Engineer: The target is an archaeal DUF192 domain-containing protein, and the binder is a nanobody, numbered sequentially along its chain.

Target sequence: MAMIQNITKKKHLIKNVKYCNSFISKSLGAMFKRRVDKAYVFPLDFESKYAATIHMMFVFTPLVVLWLNSERVVIDKVLAKPWHVYAPSEPARWVIELPPKHVDHVEIGDYLEFL

Starting nanobody: EVQLVESGGGLVQAGGSLRLFCAASGFTVRGKNIAWLRQAPGKRREWVALIGGDGSIYYADSVKDRFTISRDNAKNTVSLQMNSLKPEDTAIYFCARFVGRFFDLWGQGTQVTVSS

Modelled complex:
């Protein structure tokens, strides 16, 4: 699926989505991008706080970072700054990066669909 | 097997210094991205210092000019020299390796306690 929907708010969130598999994409997500206009979805192998810790090194713009549990419910959200590291408050199965304009379009507790 | 093991933690008075070591086994630290992070009770884990595989070095603002990260390829270690320690530096300190955007190997952590 090439978009993310906020089911809880009954809205389309973003239609330009890249799925970043840990083995295939070797994806850097938004690293080294001059402009970020898509979402990046990072699946993790299991729910974890430690494995879900994401860094913003070489990311040149703020991004909305969401952590989701296995049920695809948002369990944490930050407006992440370049050159910082963020860990979720609860174990996460998914990490999603969004352009900063979406900071108010998703809240903790929202259920998202993106598979 | 691949692991990172931290050492050098302990109790120190404010204004003191401490040196932490991160020893790698099962891989060489040369060319790897290694970071130090810390977690104080009741707080989120936060980044402290990073040494990139290319030798680039970065510090969190809260420790800049007080902490120094270095890599010793001969001993297969990364170390963190911590000077002018403050009570707010009290935390469990972790070293970790990262690839891409995420950390794929964590040590178990070493406690640093700074008393006033």
């Amino acid at each position: 699926m090439a978009m993310i929907q906020n089911i809880t708010k009954k809205k389309h969130l973003i239609k330009n989505v890249k799925y970043c598999n840990s083995f295939i994409s070797k994806s850097l997500g938004a690293m080294f991008k001059r402009r970020v206009d898509k979402a990046y979805v990072f699946p993790l192998d299991f729910e974890s706080k430690y494995a879900a810790t994401i860094h913003m090194m070489f990311v040149f713009t703020p991004l909305v970072v969401l952590w989701l549990n296995s049920e695809r419910v948002v369990i944490d959200k930050v407006l992440a700054k370049p050159w910082h590291v963020y860990a979720p408050s609860e174990p996460a199965r998914w990490v999603i990066e969004l352009p900063p304009k979406h900071v108010d379009h998703v809240e903790i507790g929202d259920y998202l669909e993106f598979l | 097997e691949v692991q990172l093991v931290e050492s050098g933690g302990g109790l120190v008075q404010a204004g003191g210094s401490l040196r932490l070591f991160c020893a790698a086994s099962g891989f060489t630290v040369r060319g790897k991205n290694i970071a130090w992070l810390r977690q104080a009770p009741g707080k989120r884990r936060e980044w402290v210092a990073l040494i990139g595989g290319d030798g680039s070095i970065y510090y969190a603002d809260s420790v800049k000019d007080r902490f120094t990260i270095s890599r010793d390829n001969a001993k297969n270690t990364v170390s963190l020299q911590m000077n002018s320690l403050k009570p707010e530096d009290t935390a469990i300190y972790f070293c970790a390796r990262f690839v891409g955007r995420f950390f794929d190997l964590w040590g178990q952590g070493t406690q640093v306690t700074v008393s006033s």

Where do they meet?

Analyst: Mainly along the target's loop from Tyr50 to Met57, with nearby Phe42, Val85, Val95 and Glu97. All structures and outcomes here are predictions, so real binding may differ.

Engineer: The first round swaps the nanobody's Ser56 to Arg and Phe98 to Glu. What happens?

Analyst: It ranks better and becomes the working design. In CDR3, Glu98 keeps phenylalanine's contact with target His55 and adds a hydrogen bond to it, while CDR2 position 56 has no lasting contact before or after. The bond may help, but neither swap is tested alone.

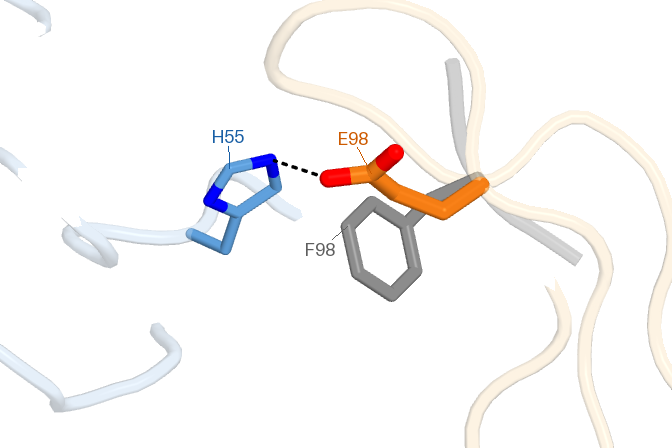
Phe98 to Glu beside target His55, with the old side chain gray, the new one orange and the target blue. The close-ups each come from a single predicted structure, whose polar contacts are dashed; some don't hold up in repeat predictions, and the text doesn't count them.

Engineer: What about Lys32 to Asn with Tyr58 to Glu?

Analyst: The modelled interaction gets weaker, so both are dropped. Position 32 in CDR1 makes no steady contact either way. In CDR2, Glu58 loses tyrosine's packing against target Phe58, a plausible cost, and the nanobody's Glu98 loses its hydrogen bond.

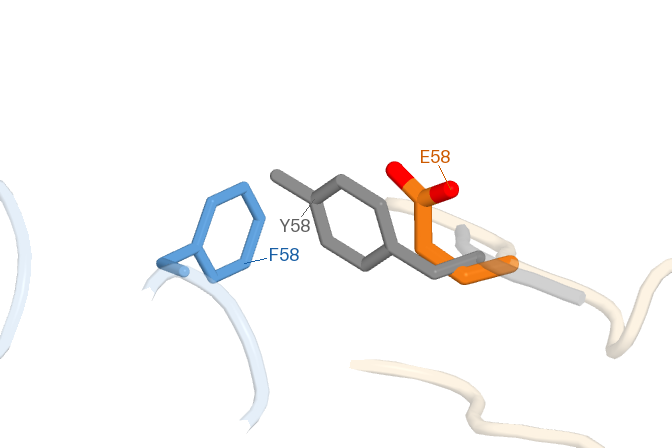
Tyr58 to Glu beside target Phe58.

Engineer: Tyr58 to Met and Phe103 to Gln?

Analyst: That ranks far worse and is discarded. It removes the rings resting on target Phe58 and, from CDR3, on target Thr53 and His55. The nanobody cannot be placed reliably, so its new contacts are unknown.

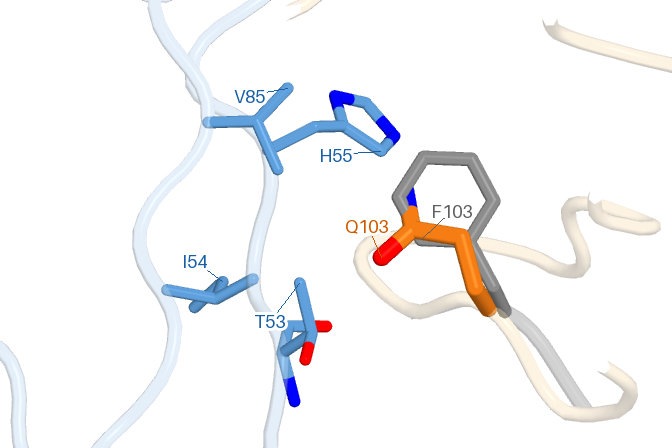
Phe103 to Gln near target Thr53, His55 and Val85.

Engineer: Gly52 to Phe, with Glu98 to Phe?

Analyst: This is predicted to bind more tightly and becomes the working design. Where glycine offered no side chain, Phe52 in CDR2 lies against target Met57 and Phe58, and the nanobody's Arg56 now reaches Phe58 too. The restored Phe98 touches target His55 without the hydrogen bond. Covering that hydrophobic patch may explain the gain, though either swap could contribute.

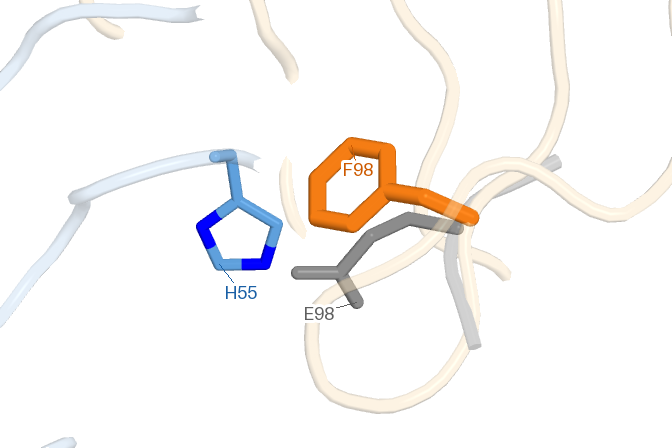
Glu98 to Phe beside target His55.

Engineer: How do Phe102 to Trp and Phe103 to Val fare?

Analyst: Far worse by the score, so the working design stands. Phe102 in CDR3 sits among the target's hydrophobic Phe42, Leu44, Ala52, Ile54 and Val95. The bulkier tryptophan hydrogen-bonds to target Lys26's backbone but loses Leu44, suggesting a poorer fit. Val103 gains a backbone bond to target Thr53 but gives up His55 and Val85.

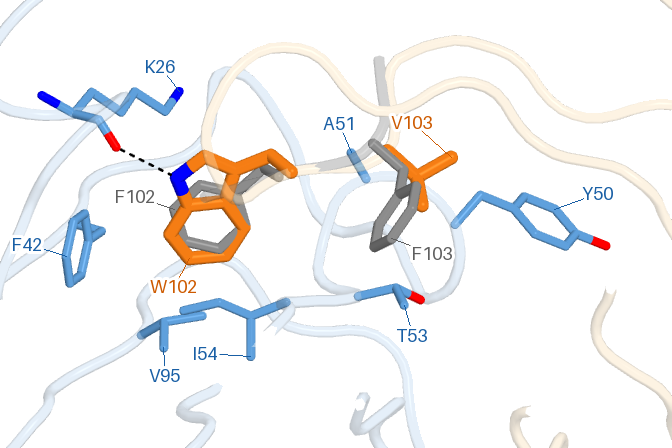
Phe102 to Trp and Phe103 to Val among target Lys26, Phe42 and Thr53.

Engineer: Arg101 to Tyr and Phe102 to Ala?

Analyst: The pair ranks far worse, with no dependable placement. Arg101 in CDR3 forms a salt bridge with target Glu97 and hydrogen-bonds to the target backbone at Leu28 and His55. Tyrosine lacks that charge, and alanine is probably too small for the neighboring hydrophobic pocket.

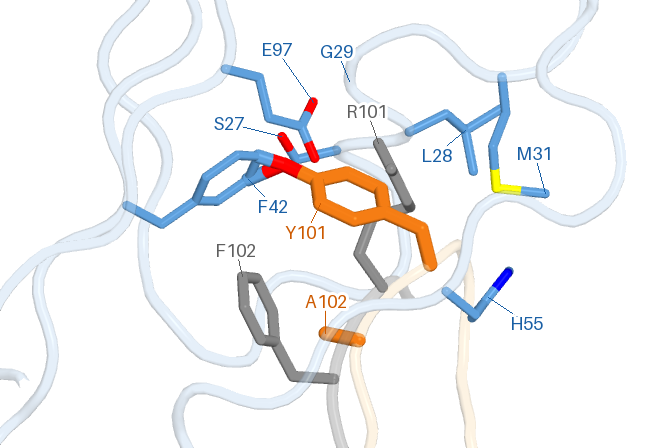
Arg101 to Tyr and Phe102 to Ala near target Leu28, Phe42 and Glu97.

Engineer: What comes of Arg56 to Ile with Phe102 to Trp?

Analyst: A much weaker modelled interaction. Ile56 loses arginine's contact with target Phe58, and Trp102 again reaches target Lys26 while leaving Leu44. Tryptophan now features in two large setbacks, which casts suspicion on it without isolating it.

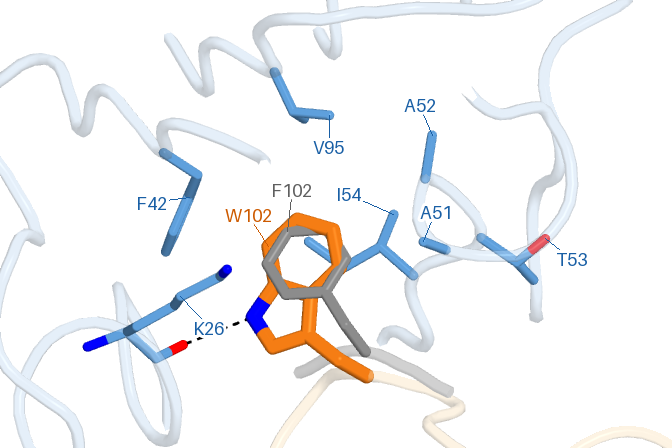
Phe102 to Trp among target Lys26, Phe42 and Val95.

Engineer: Leu50 to Arg and Phe98 to Arg?

Analyst: Predicted binding is far weaker. Arg50 in CDR2 still touches target Met57, and Arg98 adds a hydrogen bond to target His55, but other nanobody residues lose packing on target Phe58, His55 and Val85. Positive charge may be unwelcome at these previously hydrophobic positions.

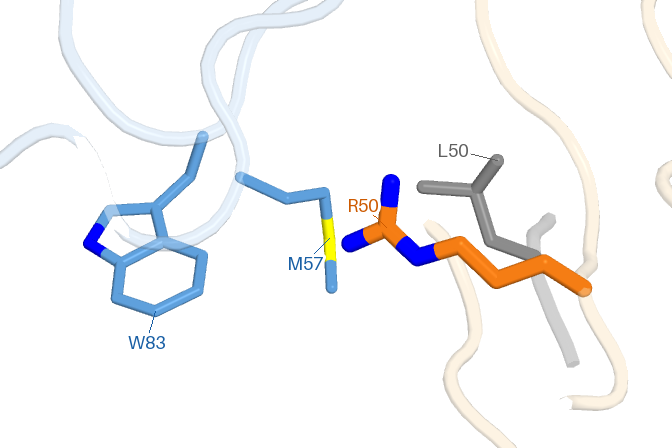
Leu50 to Arg near target Met57 and Trp83.

Engineer: And Arg101 to Leu with Phe102 to Val?

Analyst: It is far inferior by the score, and the nanobody shifts on the target. Leu101 retains the backbone pairing with target His55 but cannot form the salt bridge. Val102 reaches only Phe42 and Val95 in the target's pocket, presumably underfilling it.

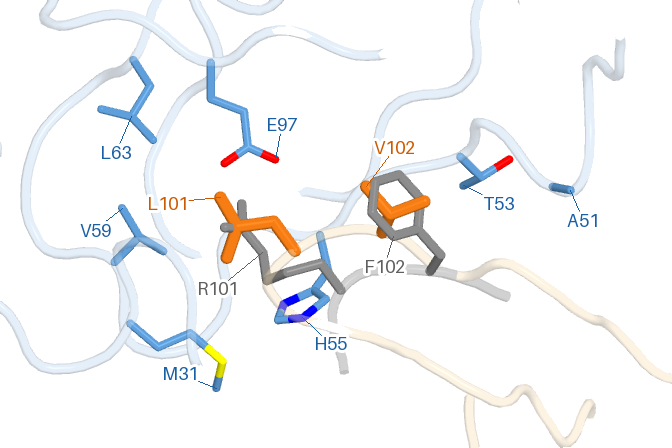
Arg101 to Leu and Phe102 to Val near target Met31, His55 and Glu97.

Engineer: Arg56 to Glu and Arg101 to Tyr?

Analyst: This round ranks far worse and yields no trustworthy arrangement. The arginines that met target Phe58 and Glu97 are both gone, so the missing salt bridge is one possible cause.

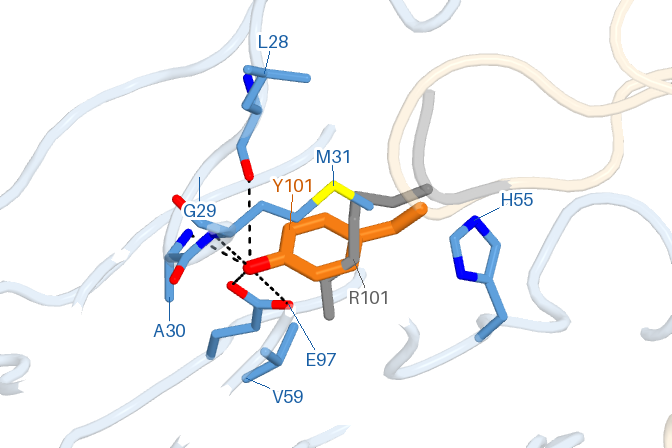
Arg101 to Tyr near target Leu28, His55 and Glu97.

Engineer: Suppose Arg56 to Leu accompanies Arg101 to Tyr?

Analyst: The modelled interaction gets much weaker. Leu56 preserves the contact with target Phe58, and Tyr101 hydrogen-bonds to target Glu97 and the backbone of Leu28, Ala30 and Met31. Those neutral bonds apparently cannot replace the charge pair, although Leu56 may share the blame.

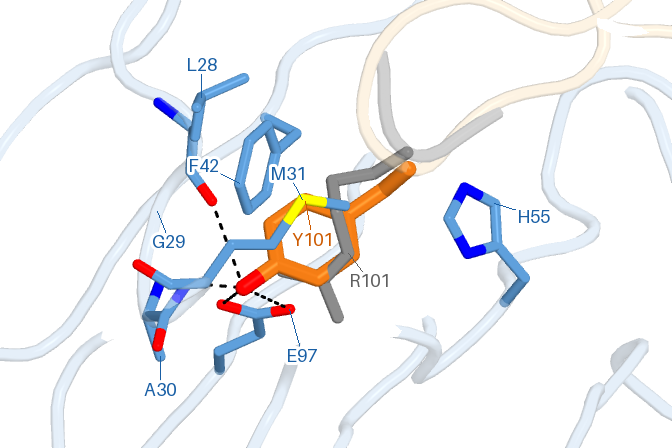
Arg101 to Tyr among target Leu28, Ala30, Met31 and Glu97.

Engineer: Phe52 to Met and Phe102 to Met?

Analyst: That is predicted to bind more weakly. Met52 keeps target Phe58 but loses Met57, while Met102 holds most of the pocket but loses target Ile54. Flexible hydrophobic chains seem only partial substitutes for the rings.

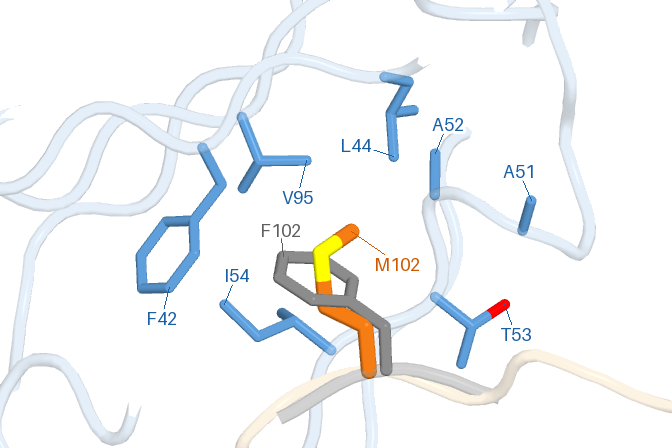
Phe102 to Met among target Phe42, Leu44 and Ile54.

Engineer: What do Leu50 to Ile and Gly100 to Leu do?

Analyst: The design ranks worse. Ile50 still meets target Met57, and Leu100 in CDR3 keeps the backbone bond to target His55 while adding contact with Ser27. The nanobody's Phe103 slips off His55, but otherwise the contacts explain little.

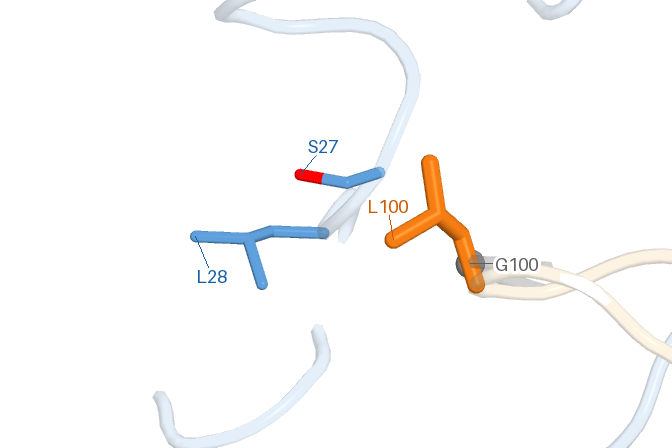
Gly100 to Leu beside target Ser27 and Leu28.

Engineer: Phe52 to Leu with Phe103 to Ile?

Analyst: By the score, far inferior. Leu52 has no lasting hold on target Met57 or Phe58, and Ile103 trades packing on target Thr53 for a backbone bond. Framework contacts also rearrange, so the rings may help seat the whole nanobody.

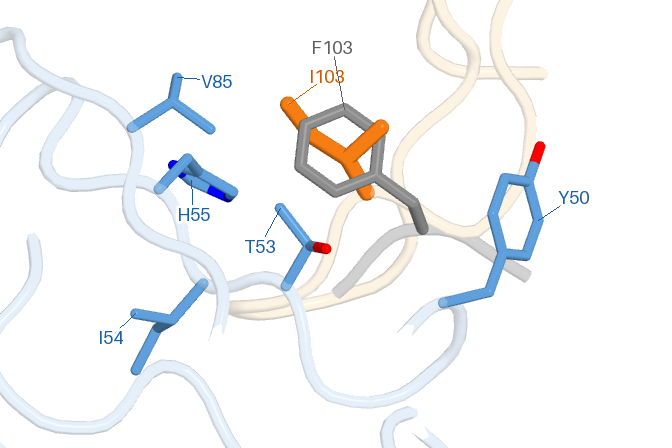
Phe103 to Ile near target Thr53, His55 and Val85.

Engineer: Tyr58 to Trp and Phe102 to Arg?

Analyst: Expected binding weakens sharply. Trp58 keeps target Phe58 but loses Trp83. Arg102 hydrogen-bonds to the backbone of target Pro43 while abandoning Ala52, Ile54 and Val95, consistent with a charge avoiding a hydrophobic pocket.

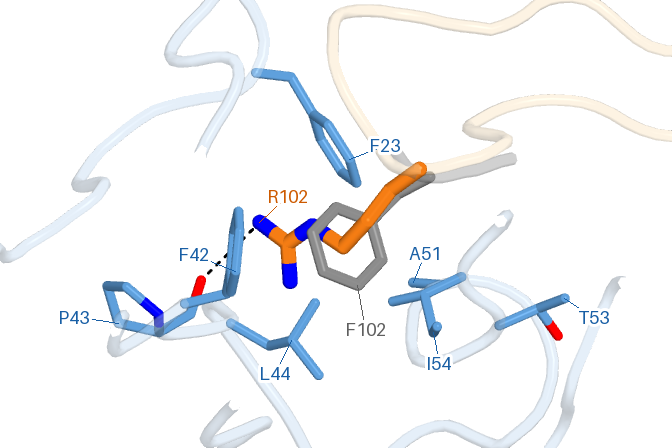
Phe102 to Arg near target Phe42, Pro43 and Leu44.

Engineer: How about Gly100 to Leu and Phe102 to Asp?

Analyst: It ranks far worse, and no reliable complex emerges. Leu100 appeared earlier in a milder setback, so suspicion falls on aspartate, whose charge would be costly to bury where the ring sat.

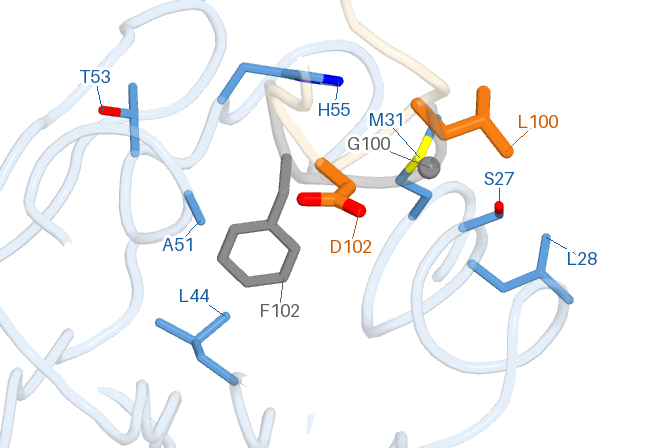
Phe102 to Asp and Gly100 to Leu near target Ser27, Leu44 and His55.

Engineer: Arg101 to Tyr with Phe102 to Pro?

Analyst: The modelled interaction is far weaker, with placement too uncertain to read contacts. Both the salt-bridging charge and the pocket-filling ring are removed, and proline may also distort CDR3.

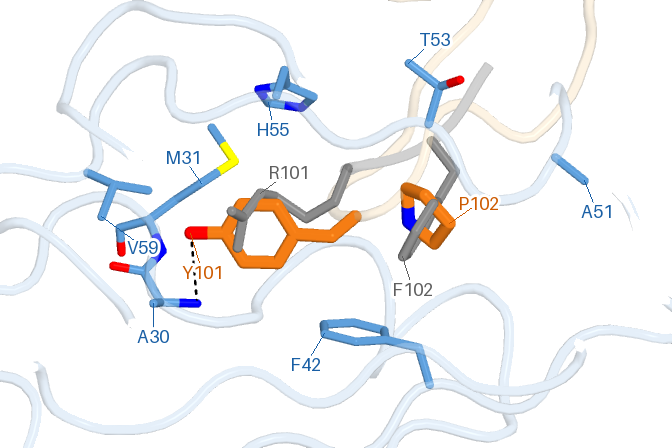
Arg101 to Tyr and Phe102 to Pro near target Met31, Phe42 and His55.

Engineer: Which design is best overall?

Analyst: The working design from round four, which carries Gly52 to Phe and Ser56 to Arg, with Phe98 restored. It ranks far better than the start, and its predicted interface is moderately confident.

Its sequence: EVQLVESGGGLVQAGGSLRLFCAASGFTVRGKNIAWLRQAPGKRREWVALIFGDGRIYYADSVKDRFTISRDNAKNTVSLQMNSLKPEDTAIYFCARFVGRFFDLWGQGTQVTVSS

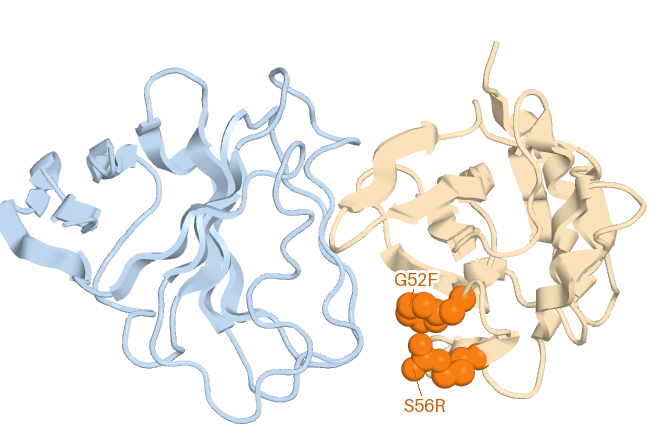
The final complex, with the target pale blue, the nanobody pale orange and its changed side chains, Phe52 and Arg56, as orange spheres.

Engineer: So what does this target want from a binder?

Analyst: The predictions favor a CDR3 with positively charged Arg101 against target Glu97, Phe102 in the hydrophobic pocket, and Phe98, Gly100 and Phe103 around target His55. In CDR2, they favor covering target Met57, Phe58 and Trp83 with hydrophobic Leu50, aromatic Phe52 and Tyr58, and the long Arg56. The framework, never varied, contributes Arg44 at target Asp76, Trp47 at target Met57, and Arg45 and Trp106 at target Tyr50.

Since swaps come in pairs, individual preferences are inferences. Still, the predictions argue against removing the charge at nanobody position 101, resizing or charging 102, giving up the rings at 52, 58 and 103, or putting arginine at both 50 and 98. Extra hydrogen bonds do not appear to make up for a lost salt bridge or a poorly filled pocket.